User: The target is an ASCH domain-containing protein from Streptomyces.

Target sequence: MKALTIRQPWADAIIHQTKRTENRTWKTTYRGPVLIHAGAAHDPQAAIYGPRPDIRSAILAIASITDCHYSDDGQCCGPWGNEHTYHWTLANVTPLPTPVPCKGRLGLWTPSDDVTTRATQQTEGNPR

Starting binder: QENYVILIFPPIKKVKEKLQSPKIKKLVIDLLVKNSTARSRAAYEKMSPEELLKAIQEAVRGAKDPDKLMFEIKKALKAPQ

Backbone model:
Amino acid sequence: MKALTIRQPWADAIIHQTKRTENRTWKTTYRGPVLIHAGAAHDPQAAIYGPRPDIRSAILAIASITDCHYSDDGQCCGPWGNEHTYHWTLANVTPLPTPVPCKGRLGLWTPSDDVTTRATQQTEGNPR
Amino acid sequence: QENYVILIFPPIKKVKEKLQSPKIKKLVIDLLVKNSTARSRAAYEKMSPEELLKAIQEAVRGAKDPDKLMFEIKKALKAPQ
Repeated sequence: MKALTIRQPWADAIIHQTKRTENRTWKTTYRGPVLIHAGAAHDPQAAIYGPRPDIRSAILAIASITDCHYSDDGQCCGPWGNEHTYHWTLANVTPLPTPVPCKGRLGLWTPSDDVTTRATQQTEGNPR
Repeated sequence: QENYVILIFPPIKKVKEKLQSPKIKKLVIDLLVKNSTARSRAAYEKMSPEELLKAIQEAVRGAKDPDKLMFEIKKALKAPQ
């Protein structure tokens, strides 16, 4: 299963708010399940108000990548899509009850079998 | 019970600078009054930029459609002025 590393606080916005658009300078043809990984870094340009979990270097959720398109004006995907970037659409976000600690990697990457199993076993009634 | 808002606006310094513009401040206050009953227009008009940032957070937390309000405020902050 692929994973995508996302800086905080944007990983928290996916898990705890309504963020379903990830902004990247590169496109993907991948469609299907993806592990949402919170990276070690924080975006210094994010404005944050109030308390937040801010878990780092861990898999937080399972989701799906359902679309990838380029946006010039950033107005096609609600408040979370930036201009002049690729919009990666996320769906079916399922938070893990227990985050799985691991280091992130660039791009769409594949975690170890152990990390993947620890993440996927936490889904309700998992038919694996 | 645990409430927090992750804002997607420009960095806080730039938001405060934009709210110095009477035109942009009015557009933001119009949106706050339309989407919240917590405060009057007169109350918002007396607020500093710092106080308005907190008022935006309050309004987004209580909105029926927080995403729509965030998006409208984001557009208002980009208005020419």

Model: All structures and binding effects here are predicted by computation, not measured.

User: The first variant is I6S/L7K. Binder I6 nestles against target P9, W10, D12, A13 and Q17, while binder L7 touches target A47 and Y49 and pairs backbones with A47. What happens?

Model: Computed binding goes down sharply, and the binder cannot be reliably placed. Polar side chains probably undermine this strand's hydrophobic packing, though either swap could be responsible. The start remains the reference, the best design so far.

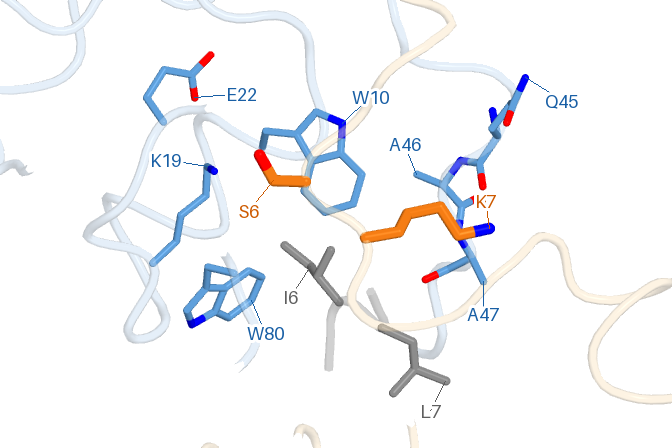
I6S/L7K overlaid on the reference pose near target W10, A47 and W80, with old side chains gray, new ones orange and target residues blue. Dashes in these pictures mark polar contacts in a single prediction; a bond that most other predictions lack is treated as absent in the text.

User: What about D67Y? This helix aspartate hydrogen-bonds to target T18 and touches P79.

Model: It is predicted to be harmful. No dependable pose emerges, but a bulky ring may be unable to replace the short polar link to target T18.

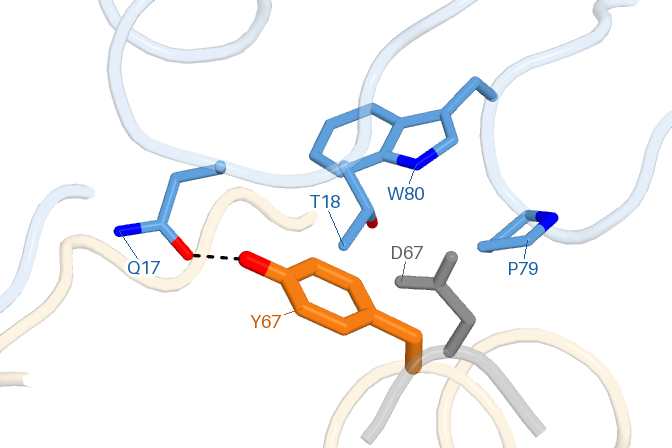
D67Y beside target Q17, T18, P79 and W80.

User: And P11N, in a loop where the proline only grazes target Q45?

Model: Computed binding is about unchanged, so the reference stays. Binder N11 rests on target Q45 and binder K74 gains a hydrogen bond to target G81, while binder Y4 loses target G50. These small changes may offset each other.

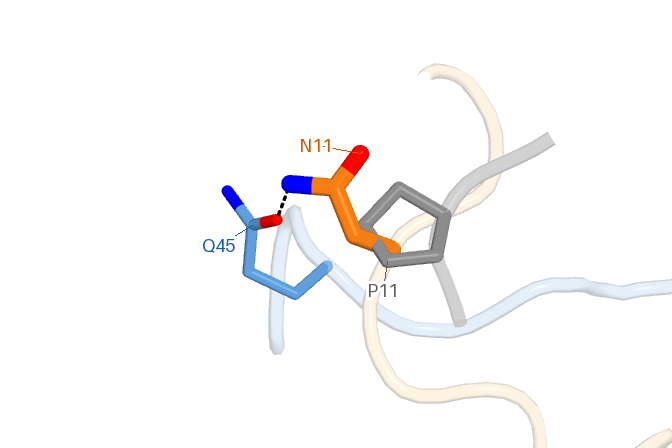
P11N beside target Q45.

User: How does I6N/I12L fare? Binder I6 fills the patch around target W10, and I12, in the binder's first helix, touches target A47 and Y49.

Model: It scores below the reference, with no trustworthy placement. An amide in a largely hydrophobic patch is a plausible cause, but the swaps are not separated.

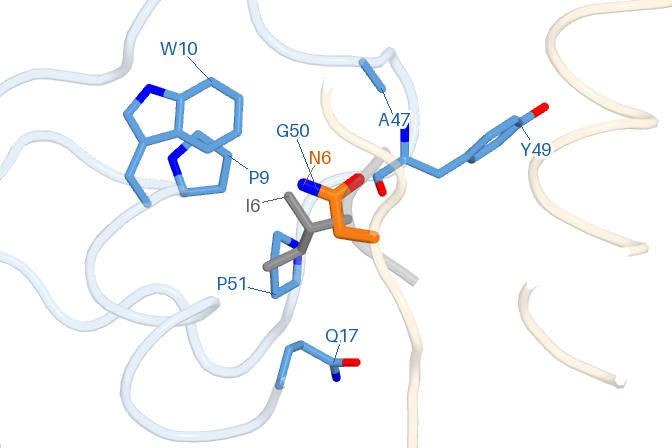
I6N with target P9, W10, Q17 and Y49.

User: What does L7H do? The leucine lies against target A47 and Y49.

Model: The variant is predicted to bind worse. Its contacts are uncertain, but the more polar histidine probably suits that methyl group and aromatic ring less well.

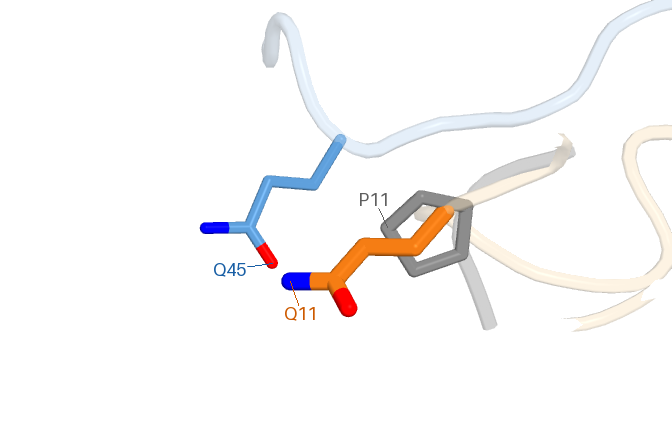
L7H overlaid on the reference pose near target A47 and Y49.

User: And P11Q/K75E? The old residues just brush target Q45 and Q75, respectively.

Model: Computed binding goes down, and the pose is unresolved. Such marginal contacts do not explain the loss.

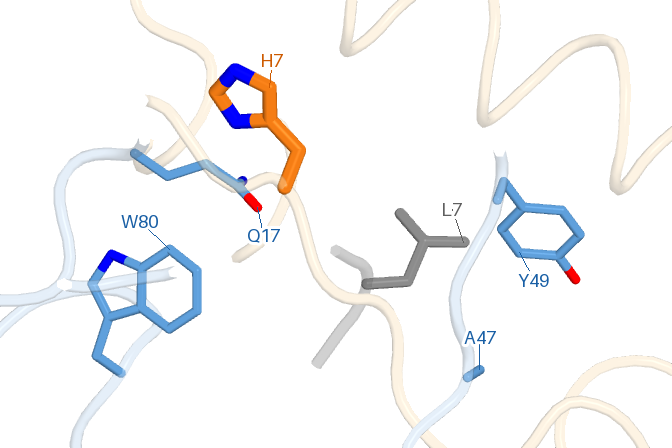
P11Q overlaid on the reference pose near target Q45.

User: K74F replaces a helix lysine that hydrogen-bonds to the backbone of target P79. What follows?

Model: This swap is predicted to be harmful, leaving no reliable pose. Phenylalanine's side chain cannot donate that hydrogen bond, which may be why.

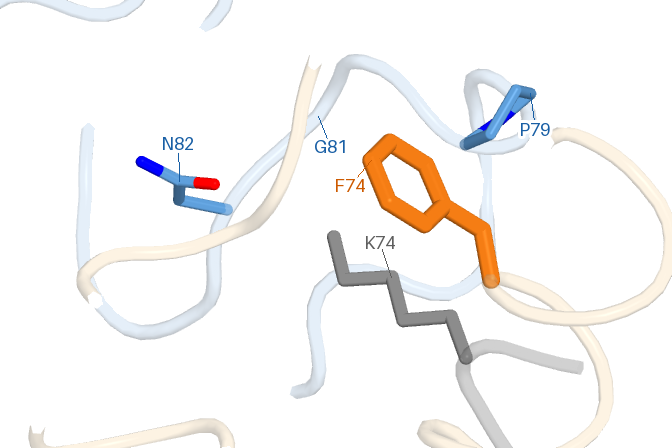
K74F near target P79, G81 and N82.

User: What about Q57A? This helix glutamine touches target Y49 and hydrogen-bonds to its backbone.

Model: Computed binding goes up, and Q57A becomes the reference. Alanine gives up the bond but still touches target Y49, and binder K74 gains a hydrogen bond to the backbone of target G81. A small, helix-favoring residue may fit more easily against the tyrosine.

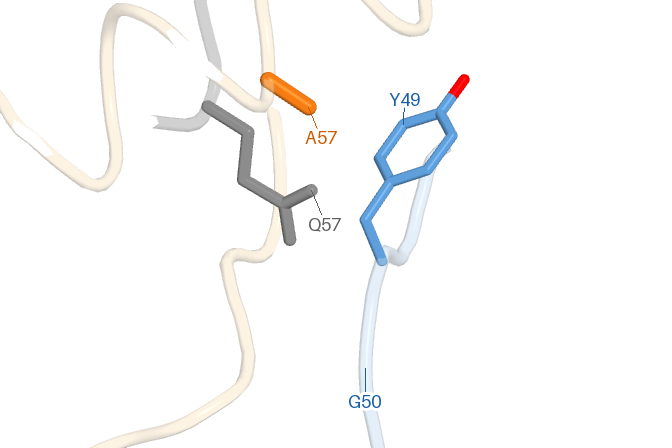
Q57A beside target Y49 and G50.

User: On that background, how does D67I do? The aspartate contacts target T18 and P79.

Model: It scores far below the reference. Isoleucine touches target P79 and W80 but loses T18, and the backbone of binder I6 loses its hydrogen bond to target Q17. Together with D67Y, this suggests that hydrophobic bulk cannot replace the polar contact.

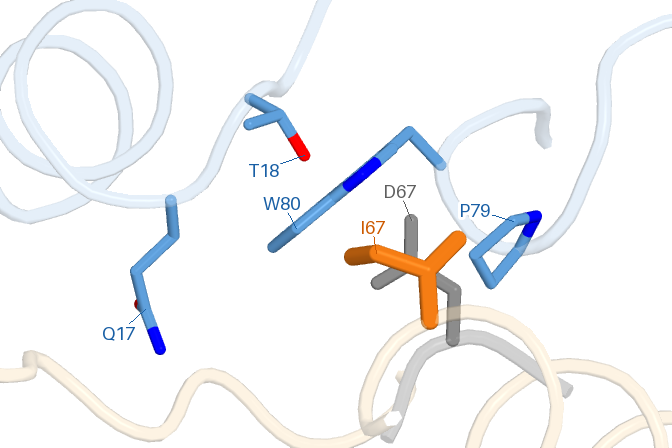
D67I among target Q17, T18, P79 and W80.

User: And K74L? The lysine now bonds to the backbones of target P79 and G81.

Model: The variant is predicted to bind worse. Leucine lies against target P79 and W80, and the binder shifts, its I6 and L7 gaining contacts as its Y4 leaves target G50, R52 and P53. The new contacts apparently do not make up for the lysine's bonds.

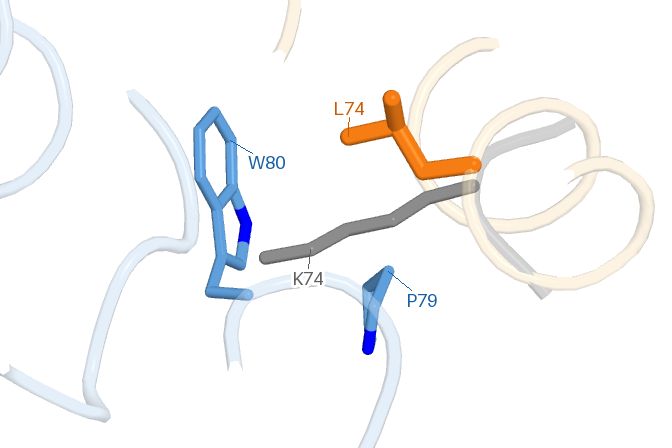
K74L near target P79 and W80, with the old binder overlaid on the new pose.

User: What if that same lysine becomes acidic, with K74D?

Model: Computed binding goes down steeply. Aspartate touches target P79 but makes neither bond, and binder I6 loses target W10, although binder K78 picks up hydrogen bonds to target G74 and G81. All three replacements lack a side-chain donor for backbone carbonyls, and negative charge probably adds repulsion.

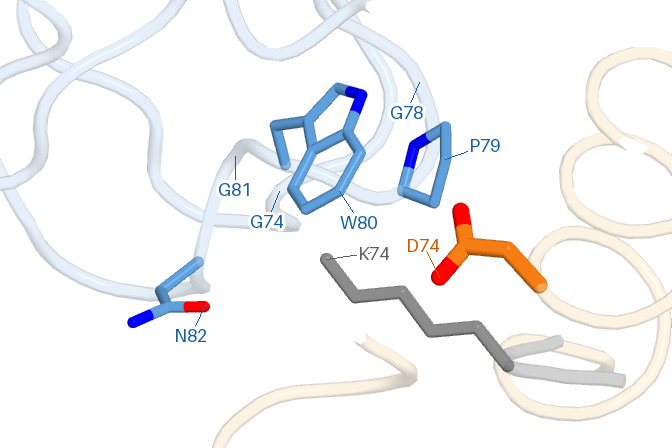
K74D near target G78, P79, W80 and G81.

User: How about I12L/F71Y? In this reference, binder I12 touches target Q45, A46 and A47, pairing backbones with Q45. Binder F71 covers target Q75, G78 and P79.

Model: The pair is predicted to be harmless but brings no gain, so it is not kept. Leucine retains only target Q45 and tyrosine only target P79, suggesting some tolerance for similar side chains.

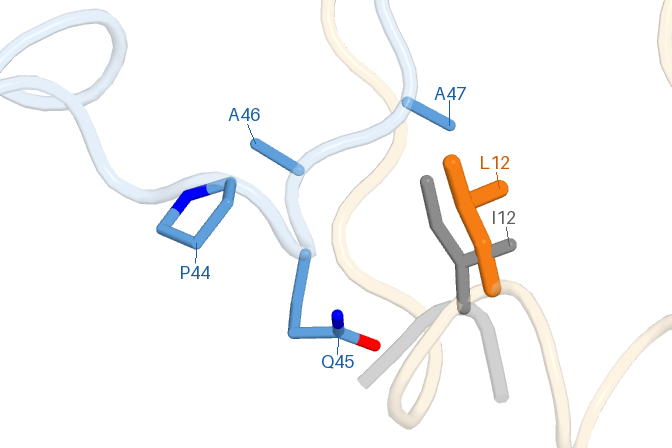
I12L beside target Q45, A46 and A47.

User: What does I8P/K13D do? Binder I8, in the loop after the strand, touches target P79 and W80, while binder K13 hardly reaches target Q45.

Model: It scores far above the reference and replaces it. Proline keeps both contacts, and aspartate hydrogen-bonds to target Q45 through backbone and side chain. Binder I6, K74 and K78 gain contacts with target W80, N82 and E83, respectively. Proline may stiffen the loop while aspartate secures the neighboring helix, but neither can be credited alone.

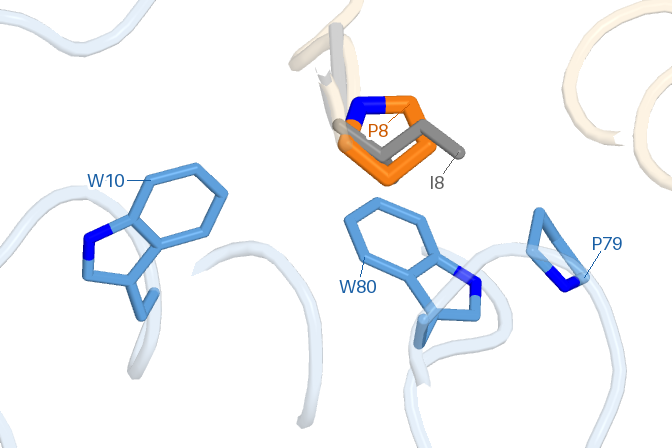
I8P with target W10, P79 and W80.

User: And I12V? The isoleucine touches target Q45 and A47, with backbone hydrogen bonds to Q45.

Model: Computed binding holds about level, and the reference stays. Valine preserves those contacts and adds target A46, so a smaller hydrophobic residue seems sufficient.

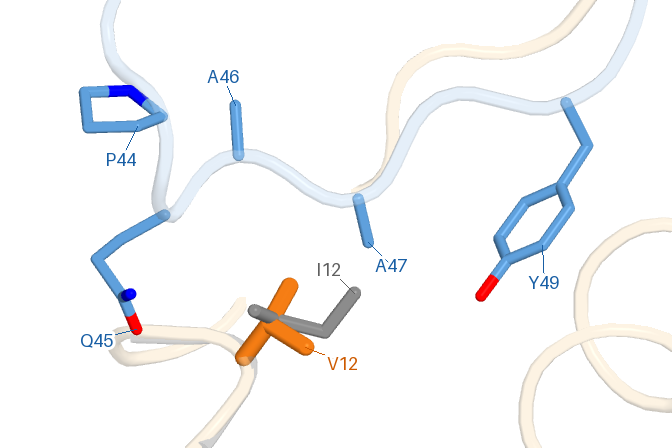
I12V near target Q45, A46, A47 and Y49.

User: What about I12N/F71Y? Binder I12 holds target Q45 and A47, and binder F71 still covers target Q75, G78 and P79.

Model: Together they are predicted to be harmful. Tyrosine keeps its neighbors and adds a hydrogen bond to the backbone of target Q75, but asparagine makes no lasting contact, and binder D13 loses its bonds to target Q45. Since F71Y is tolerated alongside I12L, I12N is the likelier cause.

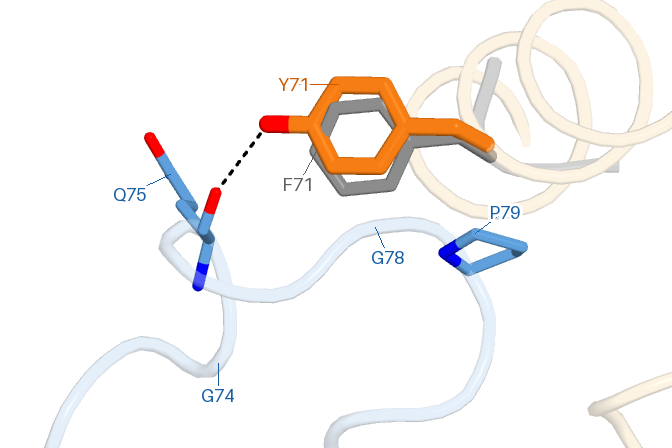
F71Y beside target Q75, G78 and P79.

User: How does I12V/K54S compare? Binder I12 sits on target Q45 and A47, and the helix lysine leans on target Y49.

Model: It scores about even with the reference and is not carried forward. Valine keeps the isoleucine's contacts, while serine scarcely reaches target Y49, suggesting that the lysine's contact matters little.

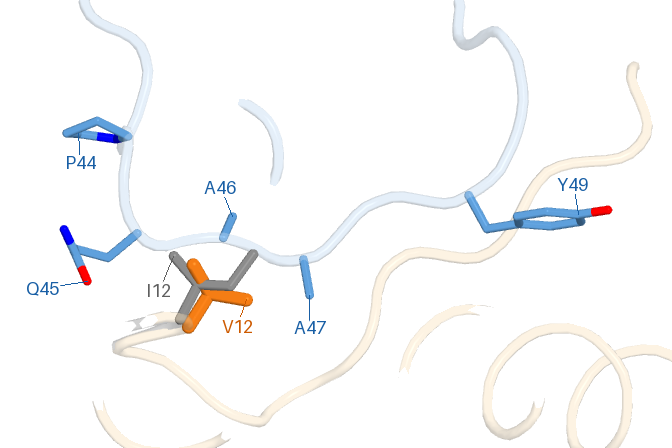
I12V with target Q45, A47 and Y49.

User: What does P11N do in this reference, where the proline rests against target Q45?

Model: Here it is predicted to be helpful, and it joins the reference. Asparagine only grazes target Q45 and binder D13 loses its packing there, but binder N3 reaches target P51 and binder P10 reaches target N82. The same swap is neutral in the starting design, so the benefit may depend on the nearby I8P/K13D; its own contacts do not explain it.

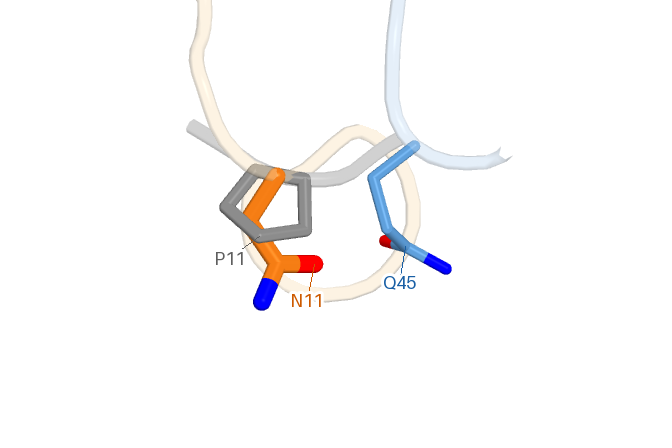
P11N next to target Q45.

User: Which design is best overall, and what does this target want from a binder?

Model: The best carries I8P/P11N/K13D/Q57A and is predicted to bind far better than the start, with a confidently modelled interface.

Final binder: QENYVILPFPNIDKVKEKLQSPKIKKLVIDLLVKNSTARSRAAYEKMSPEELLKAIAEAVRGAKDPDKLMFEIKKALKAPQ

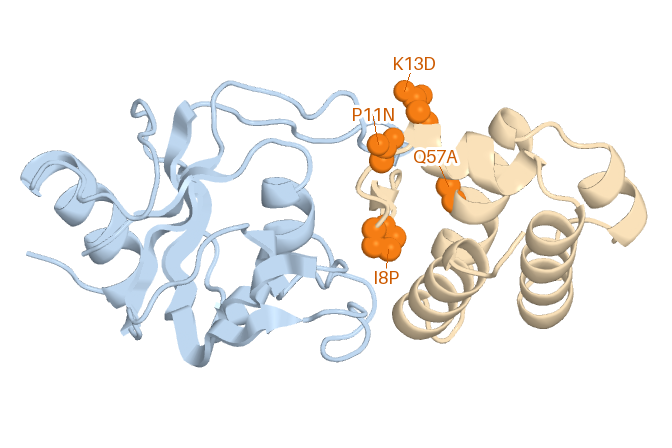
The final complex, with the target pale blue, the binder pale orange and side chains that differ from the start as orange spheres.

The predictions favor a binder strand whose V5 and L7 pair backbones with target Y49 and A47. Hydrophobic I6 and L7 cover the patches around target W10 and Y49, while binder Y4 lies along target G50 to P53. Binder P8, M70 and F71 supply nonpolar surface around target P79 and W80, and alanine is preferred to glutamine at binder position 57.

Near target Q45, they favor an aliphatic residue at binder position 12, with D13 accompanying P8, and N11 in that setting. Two polar links appear especially important: binder D67 to target T18, and binder K74 to target P79, G81 and N82.

They disfavor polar side chains at binder positions 6, 7 and probably 12, bulky hydrophobic ones at 67, and hydrophobic or, above all, acidic ones at 74.